The target is a Rieske domain-containing protein from Gammaproteobacteria.

Target sequence: MPLDRSEEAVDSECAGQWQRLCSIDELVPDAGVTAWCRGEQIALFLLPAGSELSIYALANGDPFSGANVIGRGIVGDIAAQPVVASPLYKQHFRLADGRCIESPEIALRTWPVRLRDGWVEIDMHS

Starting nanobody (VHH) binder, numbered sequentially along the chain: QVQLVESGGGVVQPGRSLRLSCAASGFTSDIDYEGWYRQAPGKQRELVASITIGEGTINYADSVKGRFTISRDNSKNTMYLQMNSLKPEDTAVYYCATPENLSSYGVLYWGQGTQVTVSS

Co-folded model of the target and the binder:
């Protein structure tokens, strides 16, 4: 009887598993809010634009300073892409993929995130 | 361009019914969730009802359970909210909302809203 690979398959079976992180009401439009999930500090950004409401989840750790400050960064736009500027050294990270504008070989981790039933839901297995 | 168009709002007396419609267009992926929200003057926008199409899950706010029914016509890509036994407290702008599933972030699209007013 293979007891087999259920633990390894559990990681695979948990892929795409959404969990509620917080209510949308806890977020601040056009700014970052820090959340904790499964050992990670996560910077959440809620960006309204007309009839759209976008939600992004990035690592809160700034790779240049080592400080957990991305959620306190200033949201802006560079070349029509939403970015956050780190508060310490002012590098800009694209919200959609975490890529640093000034040093493109460096990126923040991002997570799939969505808005359902007034909640922010996140997929931590990715 | 993604569009959500609400219709069916109006002014009605308490106890009457209205049926709201939300027609969706311009989406590049399958729609798997739609919701109705409302915003009364001076209040935050709140969930009224939602439907998850693949799972078949329907949720209602406690204040509307038993009076409102959400449904969807997949062939017309249109969502409906049947509102029975309307009360003055149901007075609000009603919005439909539909997410688009993106791989690394989420977008929620809103319609422009349709006014529902329940008063004599």
């Amino acid at each position: 009887m293979p007891l087999d690979r259920s633990e390894e398959a559990v990681d695979s079976e948990c892929a795409g598993q959404w969990q509620r992180l917080c209510s949308i009401d806890e977020l601040v439009p056009d700014a970052g809010v820090t959340a904790w999930c499964r050992g990670e500090q996560i910077a959440l950004f809620l960006l309204p634009a007309g009839s759209e409401l976008s939600i992004y989840a990035l690592a809160n750790g700034d790779p240049f300073s080592g400080a957990n400050v991305i959620g306190r960064g200033i949201v802006g736009d560079i070349a029509a892409q939403p970015v956050v500027a780190s508060p310490l050294y002012k590098q800009h990270f694209r919200l959609a993929d975490g890529r640093c504008i000034e040093s493109p070989e460096i990126a923040l981790r991002t997570w799939p995130v969505r808005l359902r039933d007034g909640w922010v839901e996140i997929d931590m297995h990715s | 361009q993604v569009q959500l168009v609400e219709s069916g709002g109006g002014v009605v007396q308490p106890g009457r019914s209205l049926r709201l419609s939300c027609a969706a267009s311009g989406f590049t992926s399958d729609i798997d969730y739609e919701g109705w929200y409302r915003q009364a003057p001076g209040k935050q926008r709140e969930l009224v009802a939602s439907i998850t199409i693949g799972e078949g899950t329907i949720n209602y706010a406690d204040s509307v359970k038993g009076r409102f029914t959400i449904s969807r016509d997949n062939s017309k890509n249109t969502m409906y909210l049947q509102m029975n036994s309307l009360k003055p407290e149901d007075t609000a702008v009603y919005y439909c909302a539909t997410p688009e599933n993106l791989s690394s972030y989420g977008v929620l699209y809103w319609g422009q809203g349709t006014q529902v007013t329940v008063s004599s």

All structures and effects described here come from computational prediction, with no experimental measurement of binding.

## Position 109

In the binder's CDR3 loop, Tyr109 rests against target Glu52. What does glutamine in place of Tyr109 do?

Predicted affinity falls sharply, and no reliable binding pose emerges. The flat ring probably offers a packing surface that a flexible amide cannot supply. The starting design remains the baseline, the best design so far, on which each candidate is built.

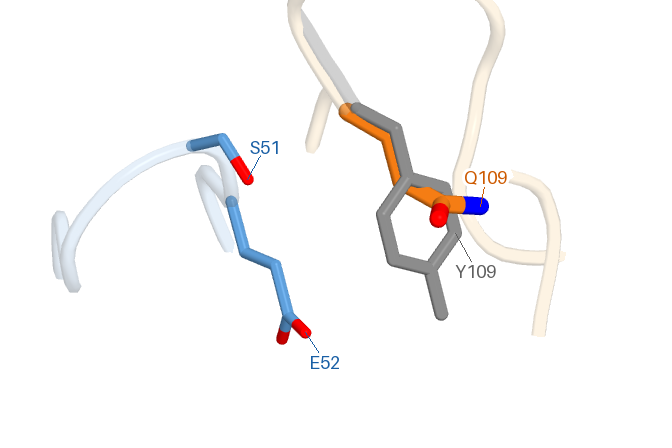
Glutamine (orange) in place of Tyr109 (gray), overlaid on the baseline pose, with target Ser51 and Glu52 in blue. In every panel, a dashed line is a polar contact in that particular model; the text counts only contacts that most of the models share.

## Position 52

Thr52 in CDR2 only grazes target Arg116. How does alanine in place of Thr52 fare?

The modelled interface improves, and this candidate becomes the baseline. The binder shifts, bringing Ala52 lightly against target Asp117 and Gly118. Binder Asp32 trades its salt bridge to target Arg116 for packing against Asp117 and a hydrogen bond to its backbone, which puts like charges close together. Binder Tyr33 loses its contacts with target Arg116 and the Asp117 backbone. This mixed exchange does not clearly explain the gain, though a smaller side chain may fit more easily.

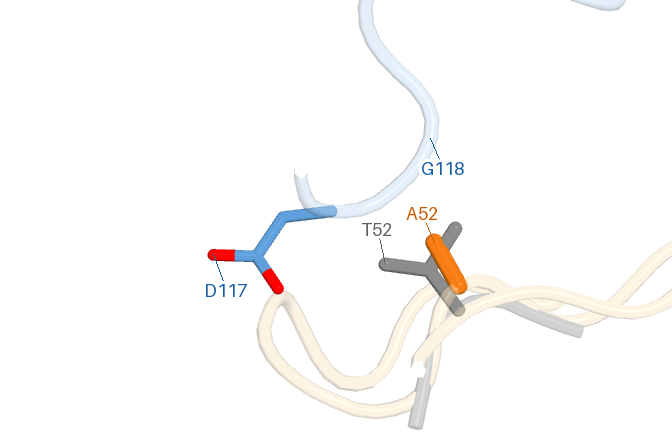
Alanine in place of Thr52, with the old binder overlaid on the new pose beside target Asp117 and Gly118.

## Position 101

What follows from phenylalanine in place of Asn101, a CDR3 residue in marginal contact with target Leu115 and Arg116?

The predicted effect is strongly negative, leaving the binder's placement uncertain. Such faint contacts explain little, although the bulky ring might crowd the loop.

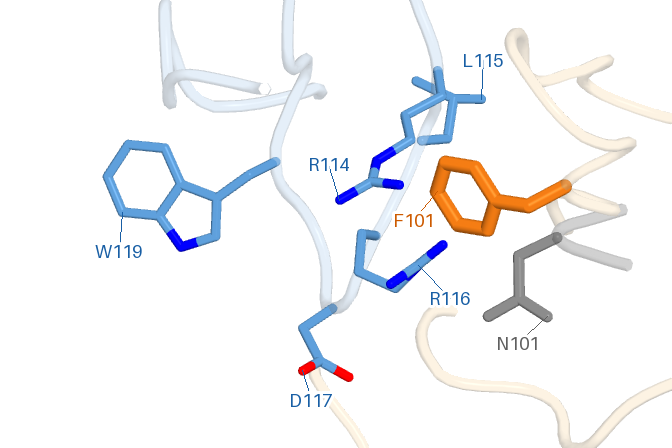
Phenylalanine in place of Asn101, on the baseline pose, with target Arg114 through Asp117 and Trp119.

## Position 108

Leu108 in CDR3 nestles against target Ile24, Leu53 and Leu115, and its backbone hydrogen-bonds to that of Leu53. What happens with isoleucine in place of Leu108?

Predicted affinity decreases greatly, and the complex cannot be modelled with confidence. Isoleucine is similarly hydrophobic but branches closer to the backbone, which may spoil the fit among these nonpolar residues.

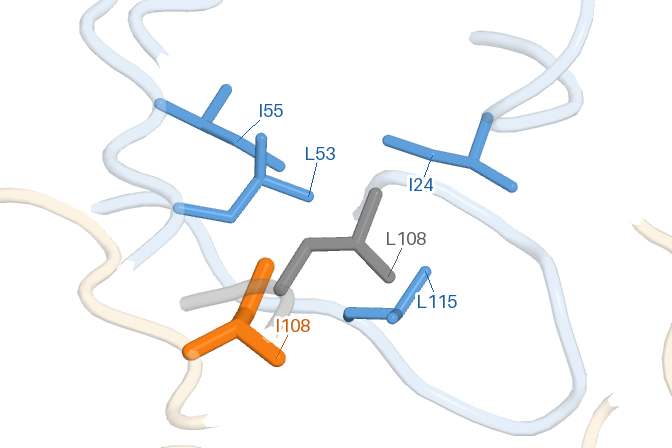
Isoleucine in place of Leu108, with target Ile24, Leu53, Ile55 and Leu115.

## Position 105

In the baseline, CDR3 residue Tyr105 just brushes target Val113 and Arg114. How does phenylalanine in place of Tyr105 compare?

The modelled interface deteriorates severely, with no dependable pose. Only the hydroxyl is removed, which suggests that it matters, but the baseline contacts do not show why.

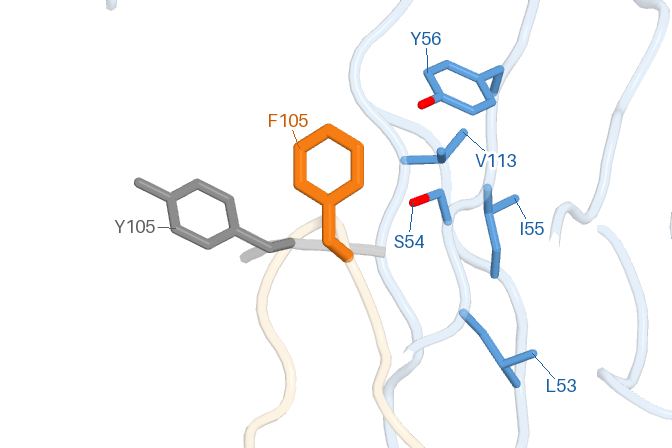
Phenylalanine in place of Tyr105, with target Leu53 through Tyr56 and Val113.

## Position 55

Glu55 in CDR2 forms a salt bridge with target Arg20, lies against Trp119 and sits near the like charge of Asp117. What is the effect of asparagine in place of Glu55?

The change is predicted to impair binding greatly, and the pose becomes doubtful. Losing the salt bridge and some reach probably costs more than easing the repulsion returns.

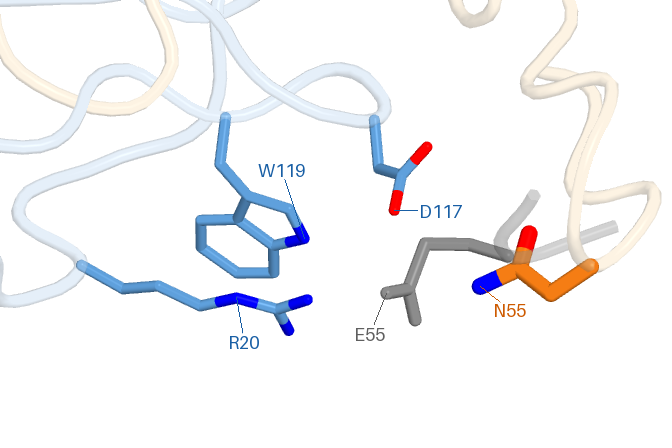
Asparagine in place of Glu55, on the baseline pose, with target Arg20, Asp117 and Trp119.

## Position 106

Gly106 in CDR3 makes backbone-to-backbone hydrogen bonds with target Ile55 and Val113. What does glutamate in place of Gly106 bring?

Predicted affinity falls steeply, and no convincing complex forms in the model. Backbone pairing draws the chains close, probably leaving little space for a side chain.

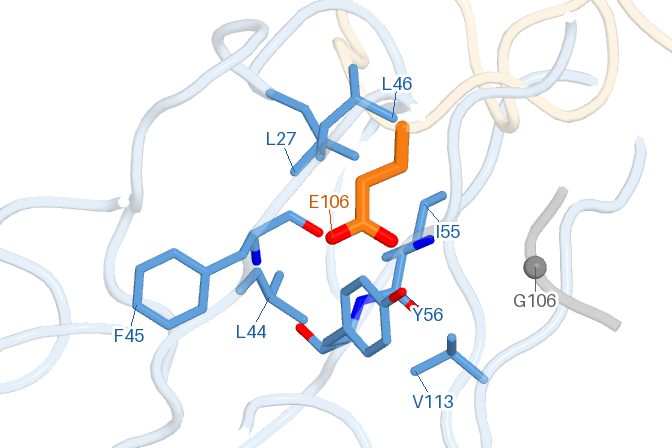
Glutamate in place of Gly106, on the baseline pose, with target residues including Leu46, Ile55 and Val113.

## Position 32

Asp32 in CDR1 lies against target Asp117, despite their shared charge, and hydrogen-bonds to its backbone. How does tyrosine in place of Asp32 perform?

This candidate has a large negative predicted effect and lacks a trustworthy pose. Tyrosine removes the repulsion, but its ring may be too big for a close polar contact.

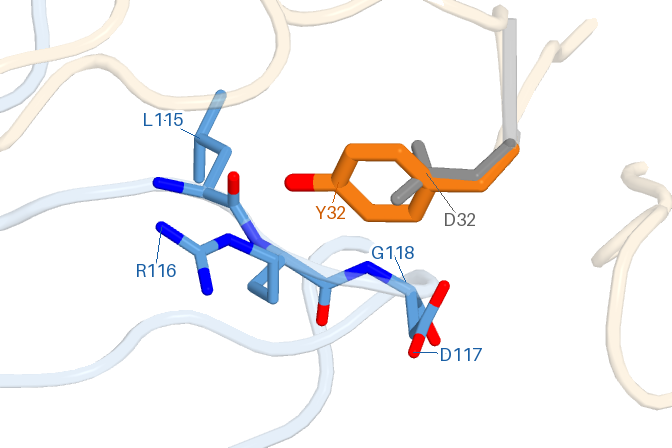
Tyrosine in place of Asp32, on the baseline pose, with target Leu115 through Gly118.

## Position 50

Ser50 in CDR2 hydrogen-bonds to target Asp25. What comes of asparagine in place of Ser50?

The modelled interface deteriorates badly, and the binder's position is unresolved. Asparagine can also donate hydrogen bonds, so serine's advantage probably lies in the short reach of its hydroxyl.

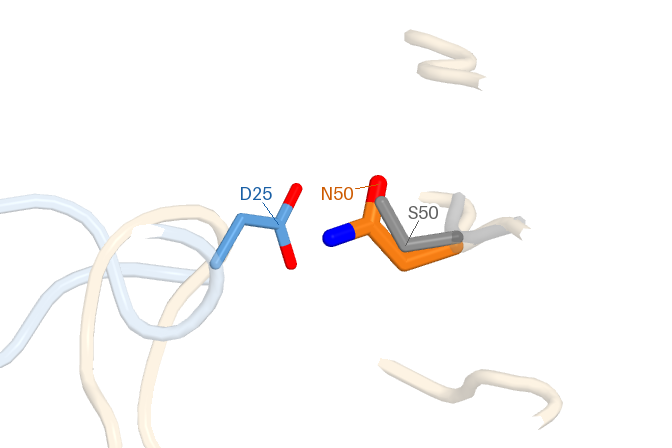
Asparagine in place of Ser50, on the baseline pose, with target Asp25.

## Position 33

Tyr33 in CDR1 leans on target Ile24 and Gly118 and hydrogen-bonds to Asp25. Which way does glutamine in place of Tyr33 move the prediction?

Predicted affinity decreases sharply, with no credible pose. Glutamine remains polar but probably cannot match the ring's packing or the placement of its hydroxyl.

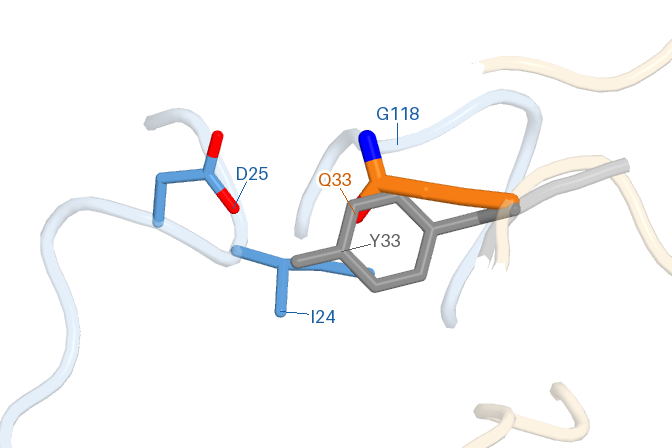
Glutamine in place of Tyr33, on the baseline pose, with target Ile24, Asp25 and Gly118.

## Position 50 again

What about glycine in place of Ser50, the binder residue that hydrogen-bonds to target Asp25?

The predicted effect is strongly negative, and the binding geometry becomes unclear. Glycine removes the hydroxyl and loosens the backbone. Together with the asparagine result, this suggests that the position needs both small size and a hydrogen-bonding group.

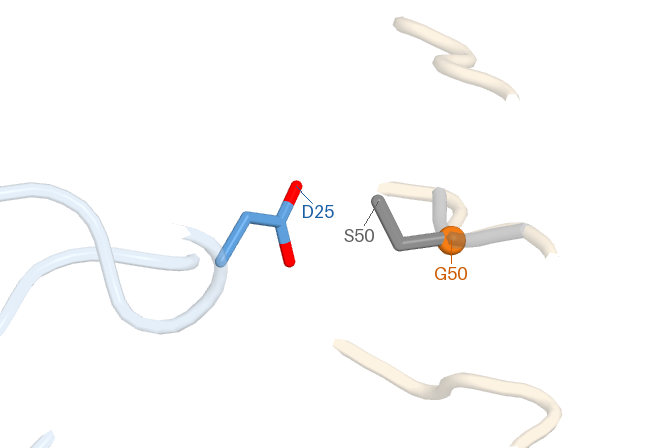
Glycine in place of Ser50, on the baseline pose, with target Asp25.

## Position 52 again

Binder Ala52 sits lightly against target Asp117 and Gly118. What results from glutamine in place of Ala52?

Glutamine is predicted to impair binding severely, leaving no well-defined complex. Alanine outranks both threonine and glutamine here, so space is probably tight.

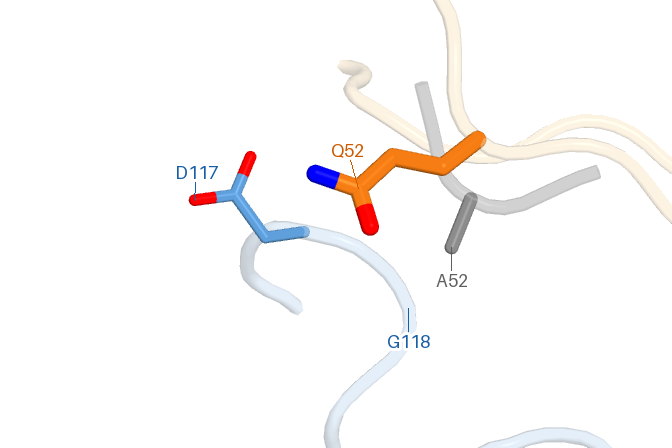
Glutamine in place of Ala52, on the baseline pose, with target Asp117 and Gly118.

## Position 105 again

Binder Tyr105 still makes only glancing contact with target Val113 and Arg114. How does leucine in place of Tyr105 fare?

Predicted affinity falls far below the baseline, and the pose is unreliable. As with phenylalanine, hydrophobic bulk alone seems insufficient, though the contacts leave the cause open.

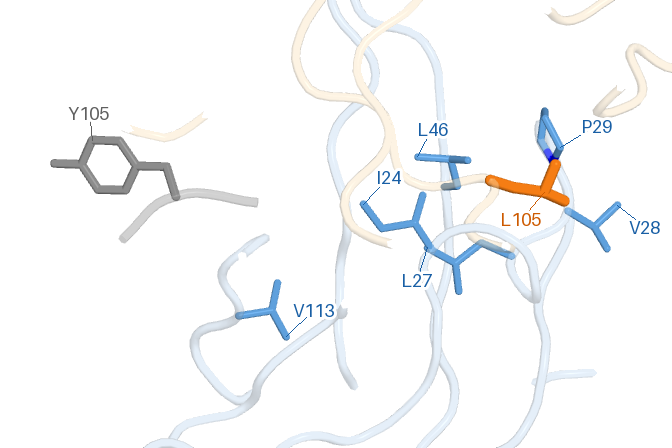
Leucine in place of Tyr105, with target residues including Ile24, Leu27, Leu46 and Val113.

## Position 106 again

Binder Gly106 pairs with the backbones of target Ile55 and Val113. What does alanine in place of Gly106, which adds a methyl group, do?

The modelled interface deteriorates drastically, with no secure placement. Since alanine is small and neutral, charge is unlikely to be the whole explanation for glutamate's result. The position may need glycine's minimal size or its unusual backbone angles.

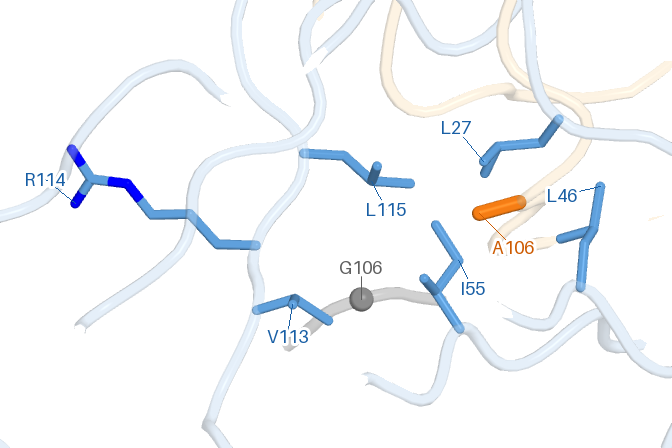
Alanine in place of Gly106, with target residues including Ile55, Val113, Arg114 and Leu115.

## Position 99

Pro99 in CDR3 rests against target Leu115. What happens with glutamine in place of Pro99?

Predicted affinity rises greatly, and this candidate becomes the baseline, retaining Ala52. Gln99 lies along target Arg114 and hydrogen-bonds to the Leu115 backbone.

The pose also shifts. Binder Asp32 gives up its contacts with target Asp117, escaping the like charge, and regains its salt bridge with Arg116. Binder Tyr33 again meets target Arg116 and bonds to the Asp117 backbone. Unlike proline, glutamine can donate hydrogen bonds and leaves the backbone flexible, which probably lets the loops settle into a better charge match.

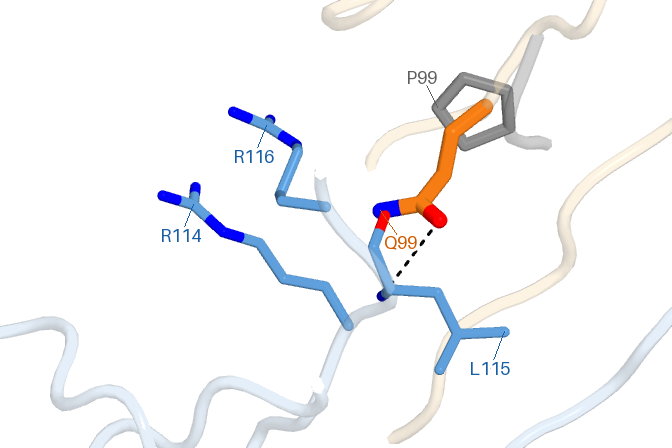
Glutamine in place of Pro99, with the old binder overlaid on the new pose beside target Arg114, Leu115 and Arg116.

## Position 106 with isoleucine

In the new baseline, binder Gly106 still bonds to the backbones of target Ile55 and Val113. How does isoleucine in place of Gly106 compare?

The predicted effect is strongly negative. Ile106 presses against target Ile55, Val113, Arg114 and Leu115, and binder Leu108 gains packing with target Leu53. The backbone bond to Ile55 survives, but that to Val113 disappears, as does the bond from binder Tyr37 to the target Asp117 backbone. Added packing apparently cannot repay the disrupted hydrogen bonding.

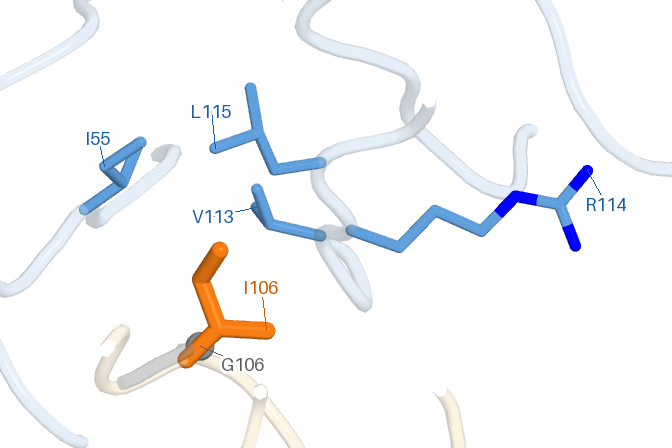
Isoleucine in place of Gly106, with target Ile55, Val113, Arg114 and Leu115.

## Position 106 with lysine

What does lysine in place of Gly106 do to the binder's backbone pairing with target Ile55 and Val113?

Predicted affinity decreases steeply, and the model cannot place the binder reliably. Acidic, basic, small and branched replacements all fare poorly, suggesting that the absence of a side chain is what counts.

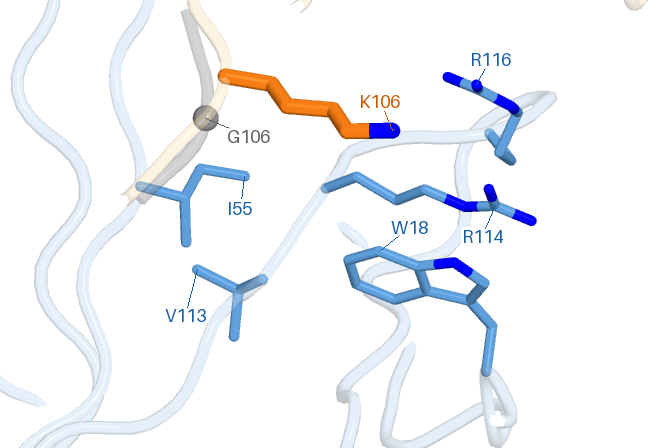
Lysine in place of Gly106, with target Trp18, Ile55, Val113, Arg114 and Arg116.

## Position 33 again

Binder Tyr33 now lies against target Arg116 and Asp117, hydrogen-bonding to the latter's side chain and backbone. What follows from lysine in place of Tyr33?

The change is predicted to impair binding greatly, and the pose is uncertain. Lysine could in principle pair with Asp117, but like glutamine it lacks the ring and hydroxyl that seem to suit this position.

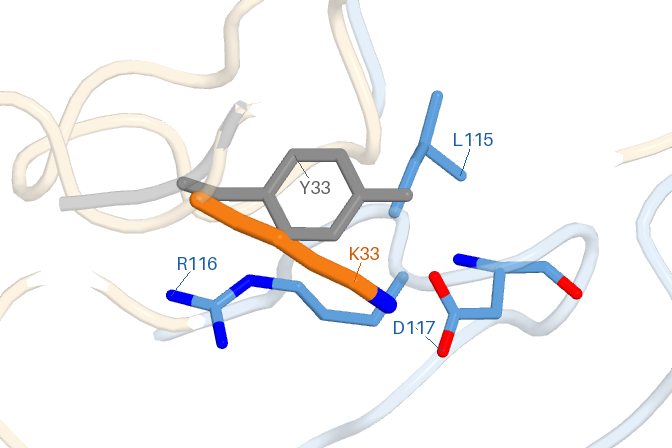
Lysine in place of Tyr33, on the baseline pose, with target Leu115, Arg116 and Asp117.

## What the predictions favor

The best candidate carries alanine in place of Thr52 and glutamine in place of Pro99. It ranks far above the starting design, and its interface is predicted with confidence.

Its sequence: QVQLVESGGGVVQPGRSLRLSCAASGFTSDIDYEGWYRQAPGKQRELVASIAIGEGTINYADSVKGRFTISRDNSKNTMYLQMNSLKPEDTAVYYCATQENLSSYGVLYWGQGTQVTVSS

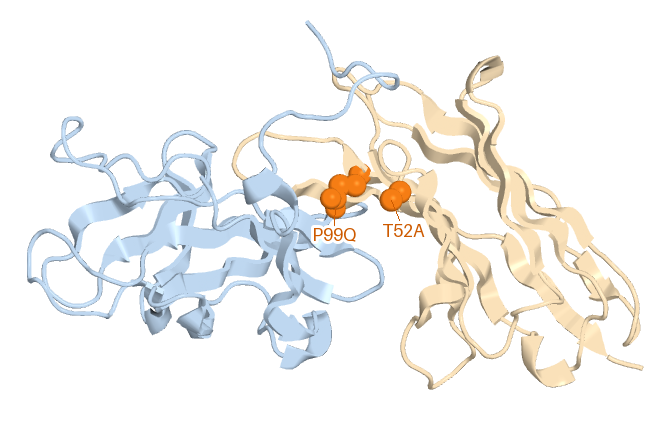
The whole final complex, with the target pale blue, the binder pale orange, and the Ala52 and Gln99 side chains as orange spheres.

The predictions favor a binder that lays its CDR3 backbone along the target's. Binder Gly106 pairs with target Ile55 and Val113, binder Leu108 with target Leu53, and the adjoining framework Trp110 with target Ser51. Glycine is preferred at 106, and leucine at 108, where it meets target Leu115. Around them, binder Tyr105 covers target Tyr56 and Ala96, binder Ser104 bonds to the Ala96 backbone, and binder Val107 and Tyr109 rest on target Glu52.

They also favor polar partners for the target's stretch from Arg114 to Asp117. The binder's acidic Glu55 and Asp32 form salt bridges with Arg114 and Arg116 respectively, while its Gln99 reaches the Leu115 backbone. Binder Tyr33, Tyr37, Ser50 and Asn59 surround Asp117 with hydrogen bonds, and binder Leu47 adds packing.

On the binder, the predictions argue against a side chain at 106, proline at 99, bulk at 52 or 101, and removing the acids at 32 and 55 or the tyrosines at 33, 105 and 109. Even modest swaps, such as isoleucine at 108, phenylalanine at 105, or asparagine or glycine at 50, carry a large predicted cost.